Scientist: The site on this NifU-like protein from Crateriforma mixes acidic and other polar side chains with leucines and a methionine. How does a nanobody cover the greasy parts while giving the polar groups partners in place of water?

The target sequence is: MYPPAADSSDSLDPQDDPVALVGGDDRVRDHYEDPFGLGGVDQPTHAAEISNPFTGDRVRIELRLEDGEIDEVGFHADGSVVCQAAASMLCQHVDGLAIDAVRQMTASDMVDLYGESLKPGQQKCALLPWRCLDRAIDRPLDDESDDSVVQFGGPSLGEES

The starting nanobody is: QVQLQESGGGLVQAGGSLRLSCAGSGRTFGNMDVAWFRQAPGKEREFVSSIDYYGSSTVYRDSVKGRFTIARDNAANAVYLQMNSLKPEDTAVYYCAALHPLIKQLYWGQGTQVTVSS

The two are predicted to dock like this:
């Protein structure tokens, strides 16, 4: 028999909870803490990297396309919780899809995928992975082909409100 | 490619219960919203119930609310419709449908017959 509960659990103080700080729900938390596709893809056939200097977010998306379908998709990300959770959600949902169907996605589709916890000021963060995927689809990797980081500064992110 | 297979239909007496299953094939099924529809002879296909891919939002047709329960088990790649207090009016072919919320691709199963005798 042991006297008091001695297990010092790592329970989060609300002030130290990055998901709570951005208003994320349980699904955002799942994607931030246990992301789908983090670490990229073994032997990718397509890739792109994009950054947003206003938010400090950076995303790389890697794809392996086989017979017009996404056989595997993965990502690397630095930046906000919203950007990283959105990247995870996007990778999870496009995994295994036909590329022609993925080409039909819109910014509205990405916002809807993230869900109702997304605040208006956070839309730029949630859209960055979608823009990265849209670019990656058209960037096959060759021997010496290298995907460049695209500096994101387009007006569409500034118009989300 | 997603393929859907319904099962669990059959003949049951009024007041009885059945559990329908929608088994999804393919690795994207767990990312799809799933709905049950039904079609009685000579009638249009009508919505019965739906569940989103995360499992947090469910919707029911008013006439089945309180009698039917939709649930999903993504580890089993399946969605279920528990049908209690069945009435002869519930007699129909029941179809599972899956919708990918991102690309709006819709898939249908083959249907399973439910017959409720008085």
């Amino acid at each position: 028999m042991y006297p008091p509960a001695a297990d010092s659990s790592d329970s989060l103080d609300p002030q130290d909870d990055p998901v709570a700080l951005v208003g994320g729900d349980d699904r955002v938390r799942d994607h931030y803490e246990d992301p789908f596709g983090l670490g990229g893809v073994d032997q990718p056939t397509h890739a792109a990297e994009i950054s947003n200097p206003f938010t400090g977010d950076r995303v790389r998306i890697e794809l392996r396309l086989e017979d017009g379908e996404i056989d595997e998709v993965g990502f690397h990300a630095d930046g906000s919780v919203v950007c990283q959770a959105a990247a995870s959600m996007l990778c999870q949902h496009v995994d295994g899809l036909a590329i022609d169907a993925v080409r039909q996605m819109t910014a509205s589709d990405m916002v809807d995928l993230y869900g109702e916890s997304l605040k208006p000021g956070q839309q730029k963060c949630a859209l960055l992975p979608w823009r990265c995927l849209d670019r990656a689809i058209d960037r096959p990797l060759d021997d010496e082909s290298d995907d460049s980081v695209v500096q994101f500064g387009g007006p569409s992110l500034g118009e989300e409100s | 490619q997603v393929q859907l297979q319904e099962s669990g239909g059959g003949l049951v007496q009024a007041g009885g219960s059945l559990r329908l299953s929608c088994a999804g094939s393919g690795r994207t099924f767990g990312n799809m919203d799933v709905a049950w529809f039904r079609q009685a002879p000579g009638k249009e296909r009508e919505f019965v119930s739906s569940i989103d891919y995360y499992g947090s939002s469910t919707v029911y047709r008013d006439s089945v609310k309180g009698r039917f329960t939709i649930a999903r088990d993504n580890a089993a790649n399946a969605v279920y419709l528990q049908m209690n207090s069945l009435k002869p009016e519930d007699t129909a072919v029941y179809y599972c449908a899956a919708l990918h919320p991102l690309i709006k691709q819709l898939y249908w199963g083959q249907g399973t017959q439910v017959t409720v005798s008085s």

Colleague: We can weigh each edit against the reference, the best design so far. Every gain, loss or lack of change is a computed estimate rather than a measurement, as is every structure. Numbering runs sequentially along each chain, not by an antibody scheme.

Scientist: What does L102→F do in the binder's CDR3?

Colleague: It is predicted to be tolerated, ranking about level, so the reference stays. Leucine lies against target H93, M105, D109 and L113. Phenylalanine also reaches target L90 and V94, and binder K104 gains a salt bridge to target D109. There seems to be room for a ring, but the added contacts bring no clear benefit.

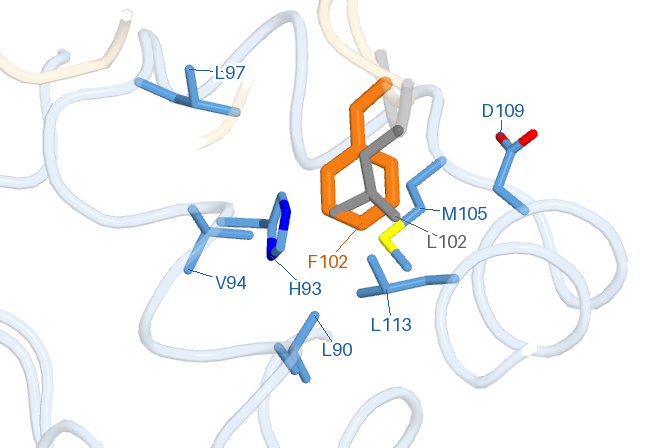
L102→F is shown near target L90, H93, V94 and M105, with the old side chain gray, the new one orange and target residues blue. Only one of the repeated predictions is pictured each time, with dashes for its possible hydrogen bonds; the text follows the consensus of the predictions, so the two can differ.

Scientist: And Y53→N, in CDR2?

Colleague: Predicted affinity falls sharply. Tyrosine hydrogen-bonds to target R27 and rests against it and H93, whereas the asparagine design cannot be placed reliably. Asparagine is probably too small to replace that ring and its reach.

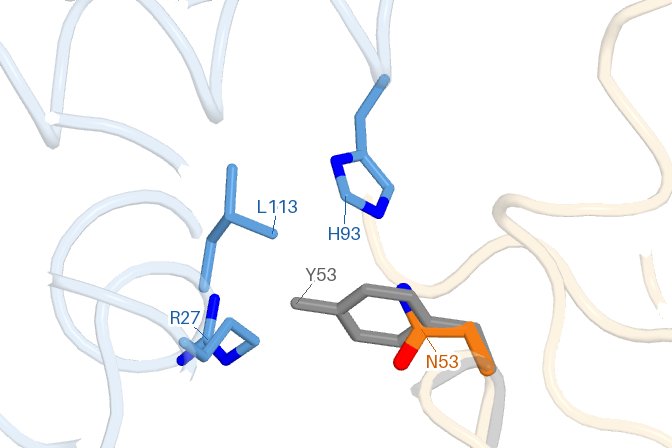
Y53→N is overlaid on the earlier pose, beside target R27, H93 and L113.

Scientist: What about H100→L/L102→M in CDR3?

Colleague: The pair ranks far worse. In the reference, binder H100 hydrogen-bonds to the backbone of target H93 and touches L97, while binder L102 covers the neighbouring surface. The new contacts are uncertain. A leucine side chain cannot make that hydrogen bond, but neither edit can be blamed alone.

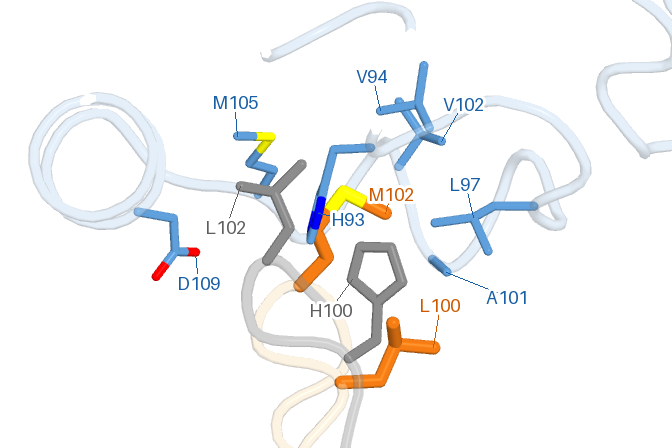
H100→L/L102→M appears with target H93, L97, M105 and D109.

Scientist: How does Y54→W fare in CDR2?

Colleague: It is predicted to be damaging. Tyrosine leans on target R27 and hydrogen-bonds to D30, and no dependable pose emerges with tryptophan. The larger ring may fit this polar spot less well.

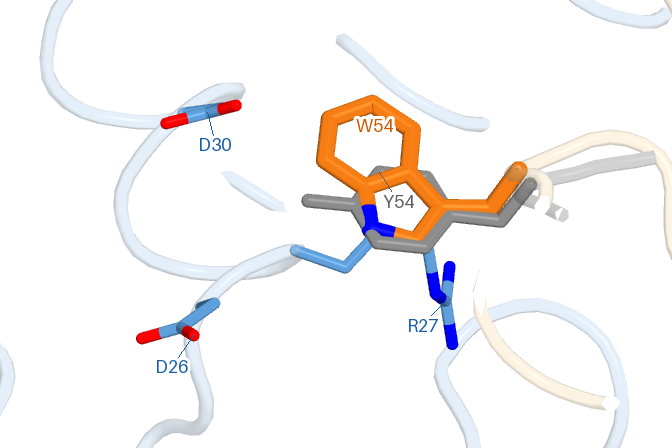
Y54→W is shown beside target D26, R27 and D30.

Scientist: Back in CDR3, what of L102→R?

Colleague: It ranks far worse, and its placement is unresolved. Although target D109 is nearby, leucine also touches target M105 and L113, so arginine probably brings a charge into surroundings too greasy for it.

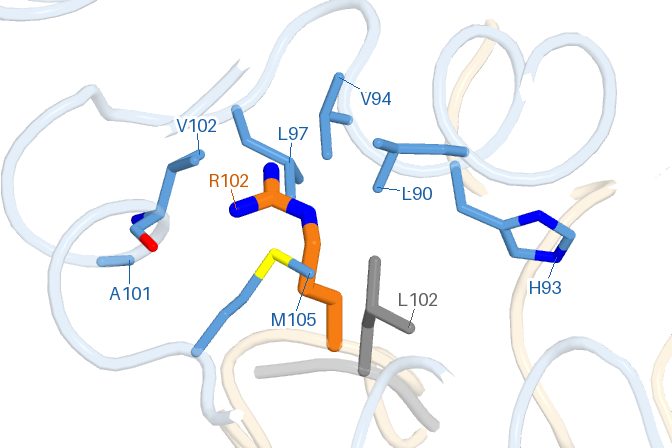
L102→R is overlaid on the earlier pose among target L90, H93, V94, L97 and M105.

Scientist: And Y54→V?

Colleague: Predicted affinity drops steeply, with no trustworthy pose. Short, branched valine cannot hydrogen-bond to target D30 as tyrosine does, and presumably covers less of target R27.

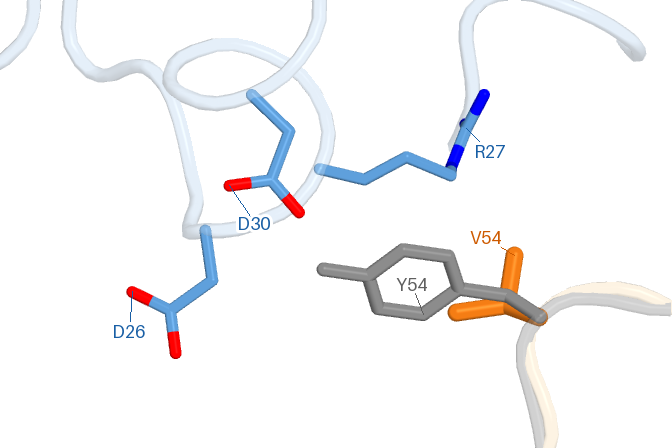
Y54→V is superimposed on the earlier pose near target D26, R27 and D30.

Scientist: What happens with L99→Y in CDR3?

Colleague: It is predicted to be advantageous, and this design becomes the reference. Neither residue keeps steady contact with the target. Elsewhere, binder K104 gains a salt bridge to target D109, binder L102 trades target L113 for L97, and binder I103 loses target A101. The effect may be indirect, through the shape of the loop, but the contacts don't settle that.

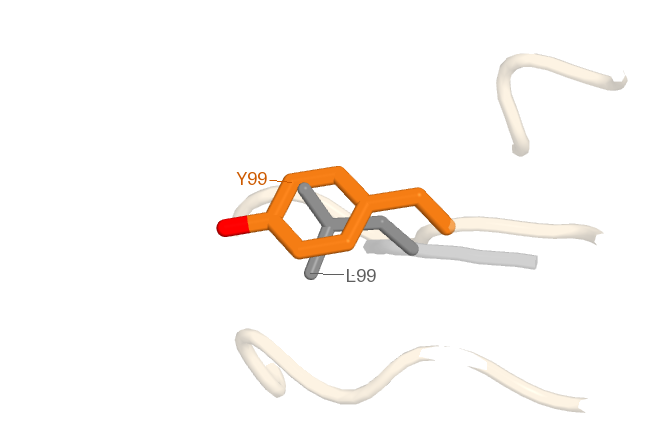
L99→Y is shown with no target residue close enough to draw.

Scientist: With Y99 in place, what does L102→N do?

Colleague: That design ranks far worse. Leucine now nestles against target H93, L97 and M105, while the asparagine design has no reliable arrangement. The two residues are similar in size, which suggests that polarity is the trouble.

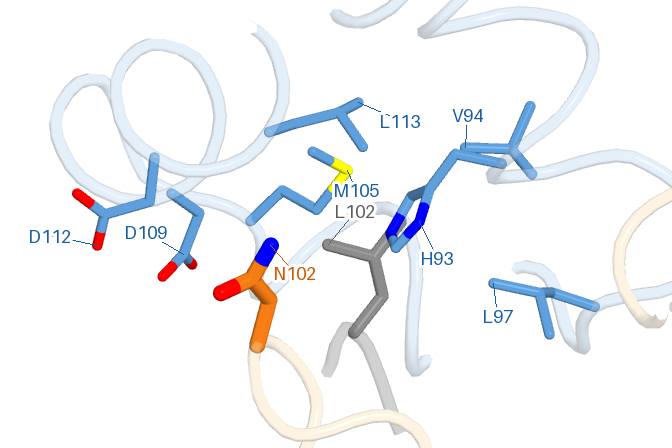
L102→N appears near target H93, L97, M105 and D109.

Scientist: And K104→V, further along CDR3?

Colleague: It is predicted to be severely damaging. Valine cannot replace lysine's salt bridge to target D109, and the pose becomes uncertain. Losing that charge pair is a plausible cause.

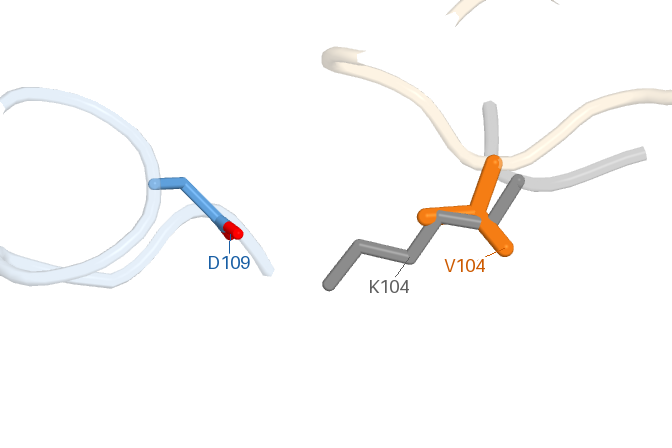
K104→V is overlaid on the earlier pose beside target D109.

Scientist: What about N31→S in CDR1?

Colleague: Predicted affinity rises, so S31 joins Y99 in the reference. Asparagine hydrogen-bonds to the backbone of target Q92. Serine gives that up, still touches target Q92 and H93, and bonds to H93 through its own backbone. Binder Y53 also gains contact with target Q92, and binder P101 with target H93. The smaller side chain may let the loops settle closer.

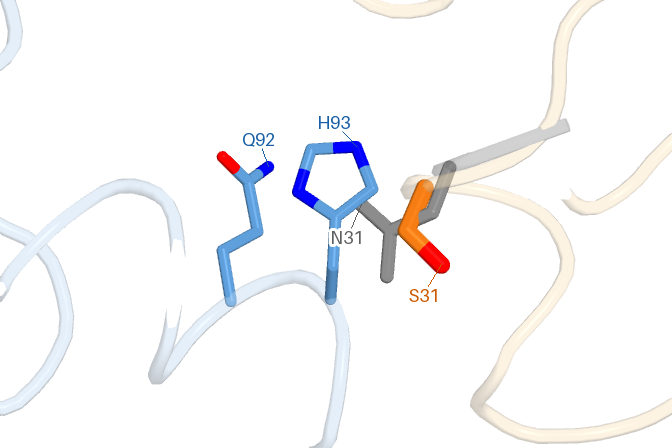
N31→S is shown with target Q92 and H93.

Scientist: How does Y54→F/P101→L do, across CDR2 and CDR3?

Colleague: It ranks worse. Phenylalanine still lies against target R27 and D30, but lacks the hydroxyl with which tyrosine bonds to D30 and the backbone of D26. Binder position 101 moves from target H93 to L113, and binder Y53 loses its hydrogen bond to target R27. Either edit could contribute.

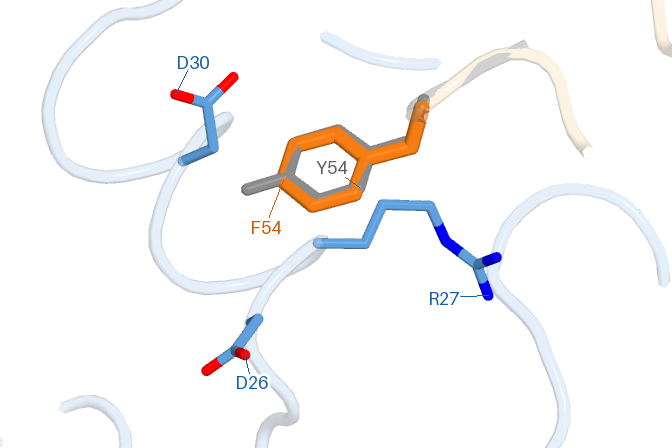
The Y54→F edit of this pair appears beside target D26, R27 and D30.

Scientist: And Y54→D?

Colleague: Predicted affinity falls a long way, and no pose is convincing. Aspartate removes the ring and puts a negative charge where tyrosine meets target D26 and D30, so repulsion may add to lost packing.

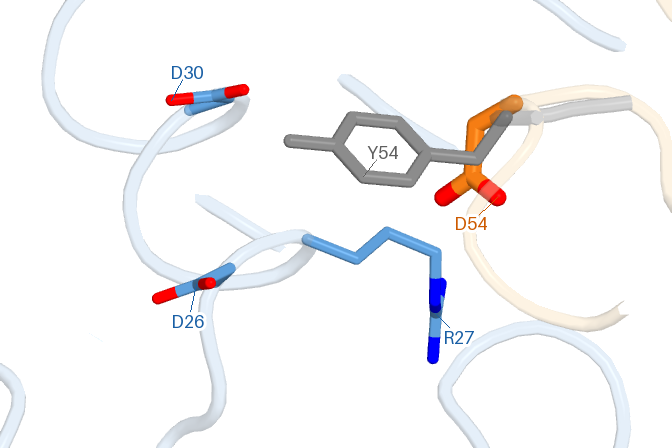
Y54→D is overlaid on the earlier pose near target D26, R27 and D30.

Scientist: What does P101→L do alone?

Colleague: It is predicted to be damaging. Proline's contact with target H93 gives way to leucine contacts with target D112 and L113. Proline's rigidity may also help shape CDR3. Since this edit costs something by itself, the earlier pair's loss cannot be pinned on Y54→F.

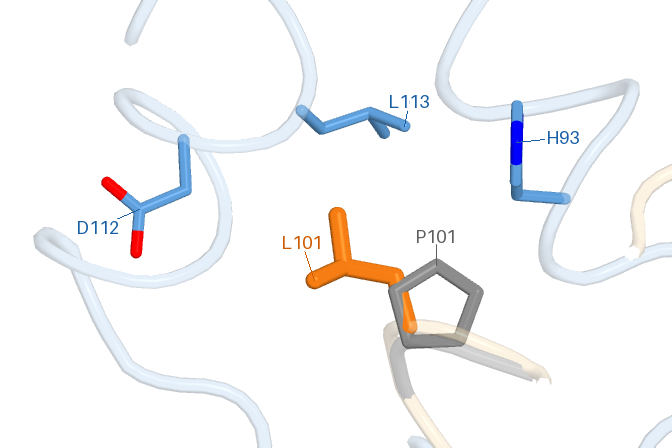
P101→L is shown with target H93, D112 and L113.

Scientist: What about G30→Y/D33→N in CDR1?

Colleague: The design ranks better, and both edits enter the reference. Glycine only grazes target Q92. Tyrosine lies against target F36 and Q92, hydrogen-bonds to D95, and bonds through its backbone to Q92. Binder position 33 has no lasting target contact before or after. The ring offers an appealing explanation, but removing a negative charge near an acidic target could also help, and the edits are not separated.

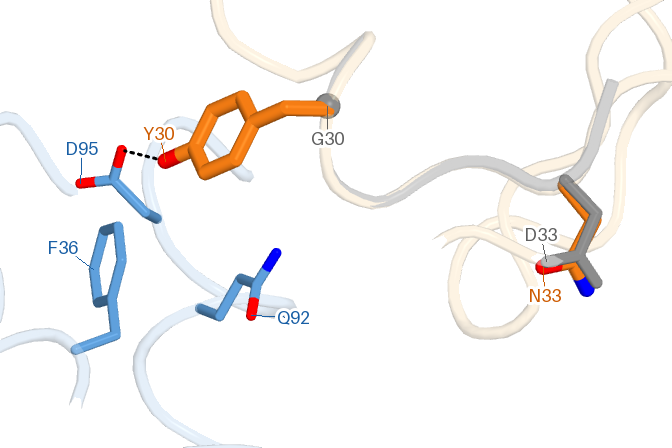
G30→Y/D33→N appears with target F36, Q92 and D95.

Scientist: And Y54→F/I103→L, in CDR2 and CDR3?

Colleague: That combination ranks far worse, and the binder shifts. Phenylalanine sits against target D30, H31 and D34 without tyrosine's hydrogen bonds, while binder position 103 still touches target L97. Binder Y53 loses its bond to target R27, and binder H100 and L102 leave target L97. New contacts, including one from binder S56 to target D30, apparently don't compensate. Each edit's share is unknown.

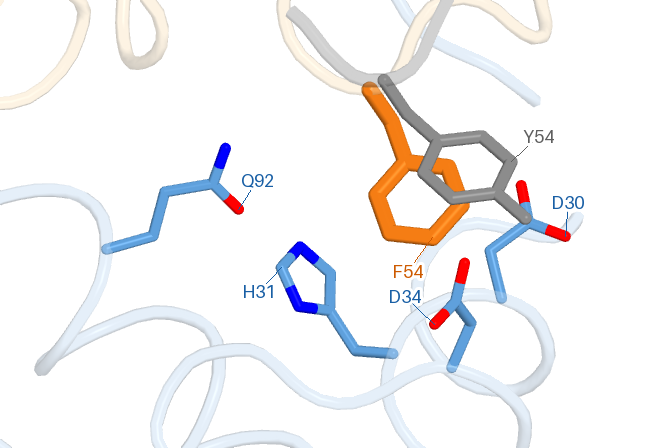
Y54→F is shown with the old binder overlaid on the new pose, near target D30, H31, D34 and Q92.

Scientist: How does Y54→W fare on the current reference?

Colleague: Predicted affinity falls sharply. Tryptophan keeps contact with target R27 and a hydrogen bond to D30, but loses tyrosine's contact with D26, including the bond to its backbone. An aromatic hydrogen-bond donor seems insufficient unless its geometry also fits.

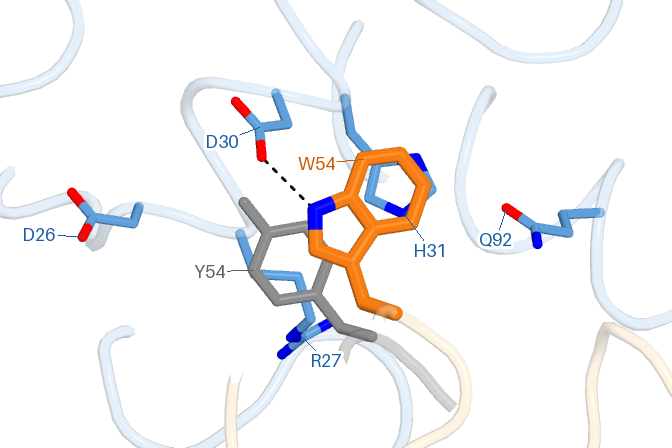
Y54→W appears among target D26, R27, D30, H31 and Q92.

Scientist: Which design comes out best overall?

Colleague: The one carrying G30→Y/N31→S/D33→N/L99→Y. It ranks far better than the start, with moderate confidence in its predicted interface.

Its sequence is: QVQLQESGGGLVQAGGSLRLSCAGSGRTFYSMNVAWFRQAPGKEREFVSSIDYYGSSTVYRDSVKGRFTIARDNAANAVYLQMNSLKPEDTAVYYCAAYHPLIKQLYWGQGTQVTVSS

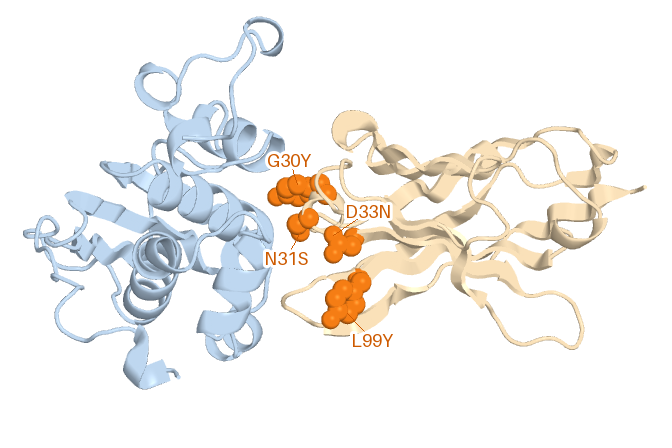
The whole final complex shows the target in pale blue, the binder in pale orange and the side chains that differ from the start as orange spheres.

Scientist: So what does this target want from a binder?

Colleague: In CDR1, the predictions favor a small S31 against target Q92 and H93, and Y30 reaching target F36 and D95, accompanied by N33. Binder R27 forms salt bridges to target D71 and D95, though no edit probes it. In CDR2, they favor tyrosines at 53 and 54, with rings against target R27 and hydroxyls available to the polar groups around it.

In CDR3, they favor keeping H100 and P101 against target H93, a hydrophobic leucine or phenylalanine at 102, a positive K104 opposite target D109, and Y99, probably as indirect support. They argue against charged or polar residues at binder position 102, shrinking Y53, replacing Y54, swapping P101 for leucine, or removing the charge of K104.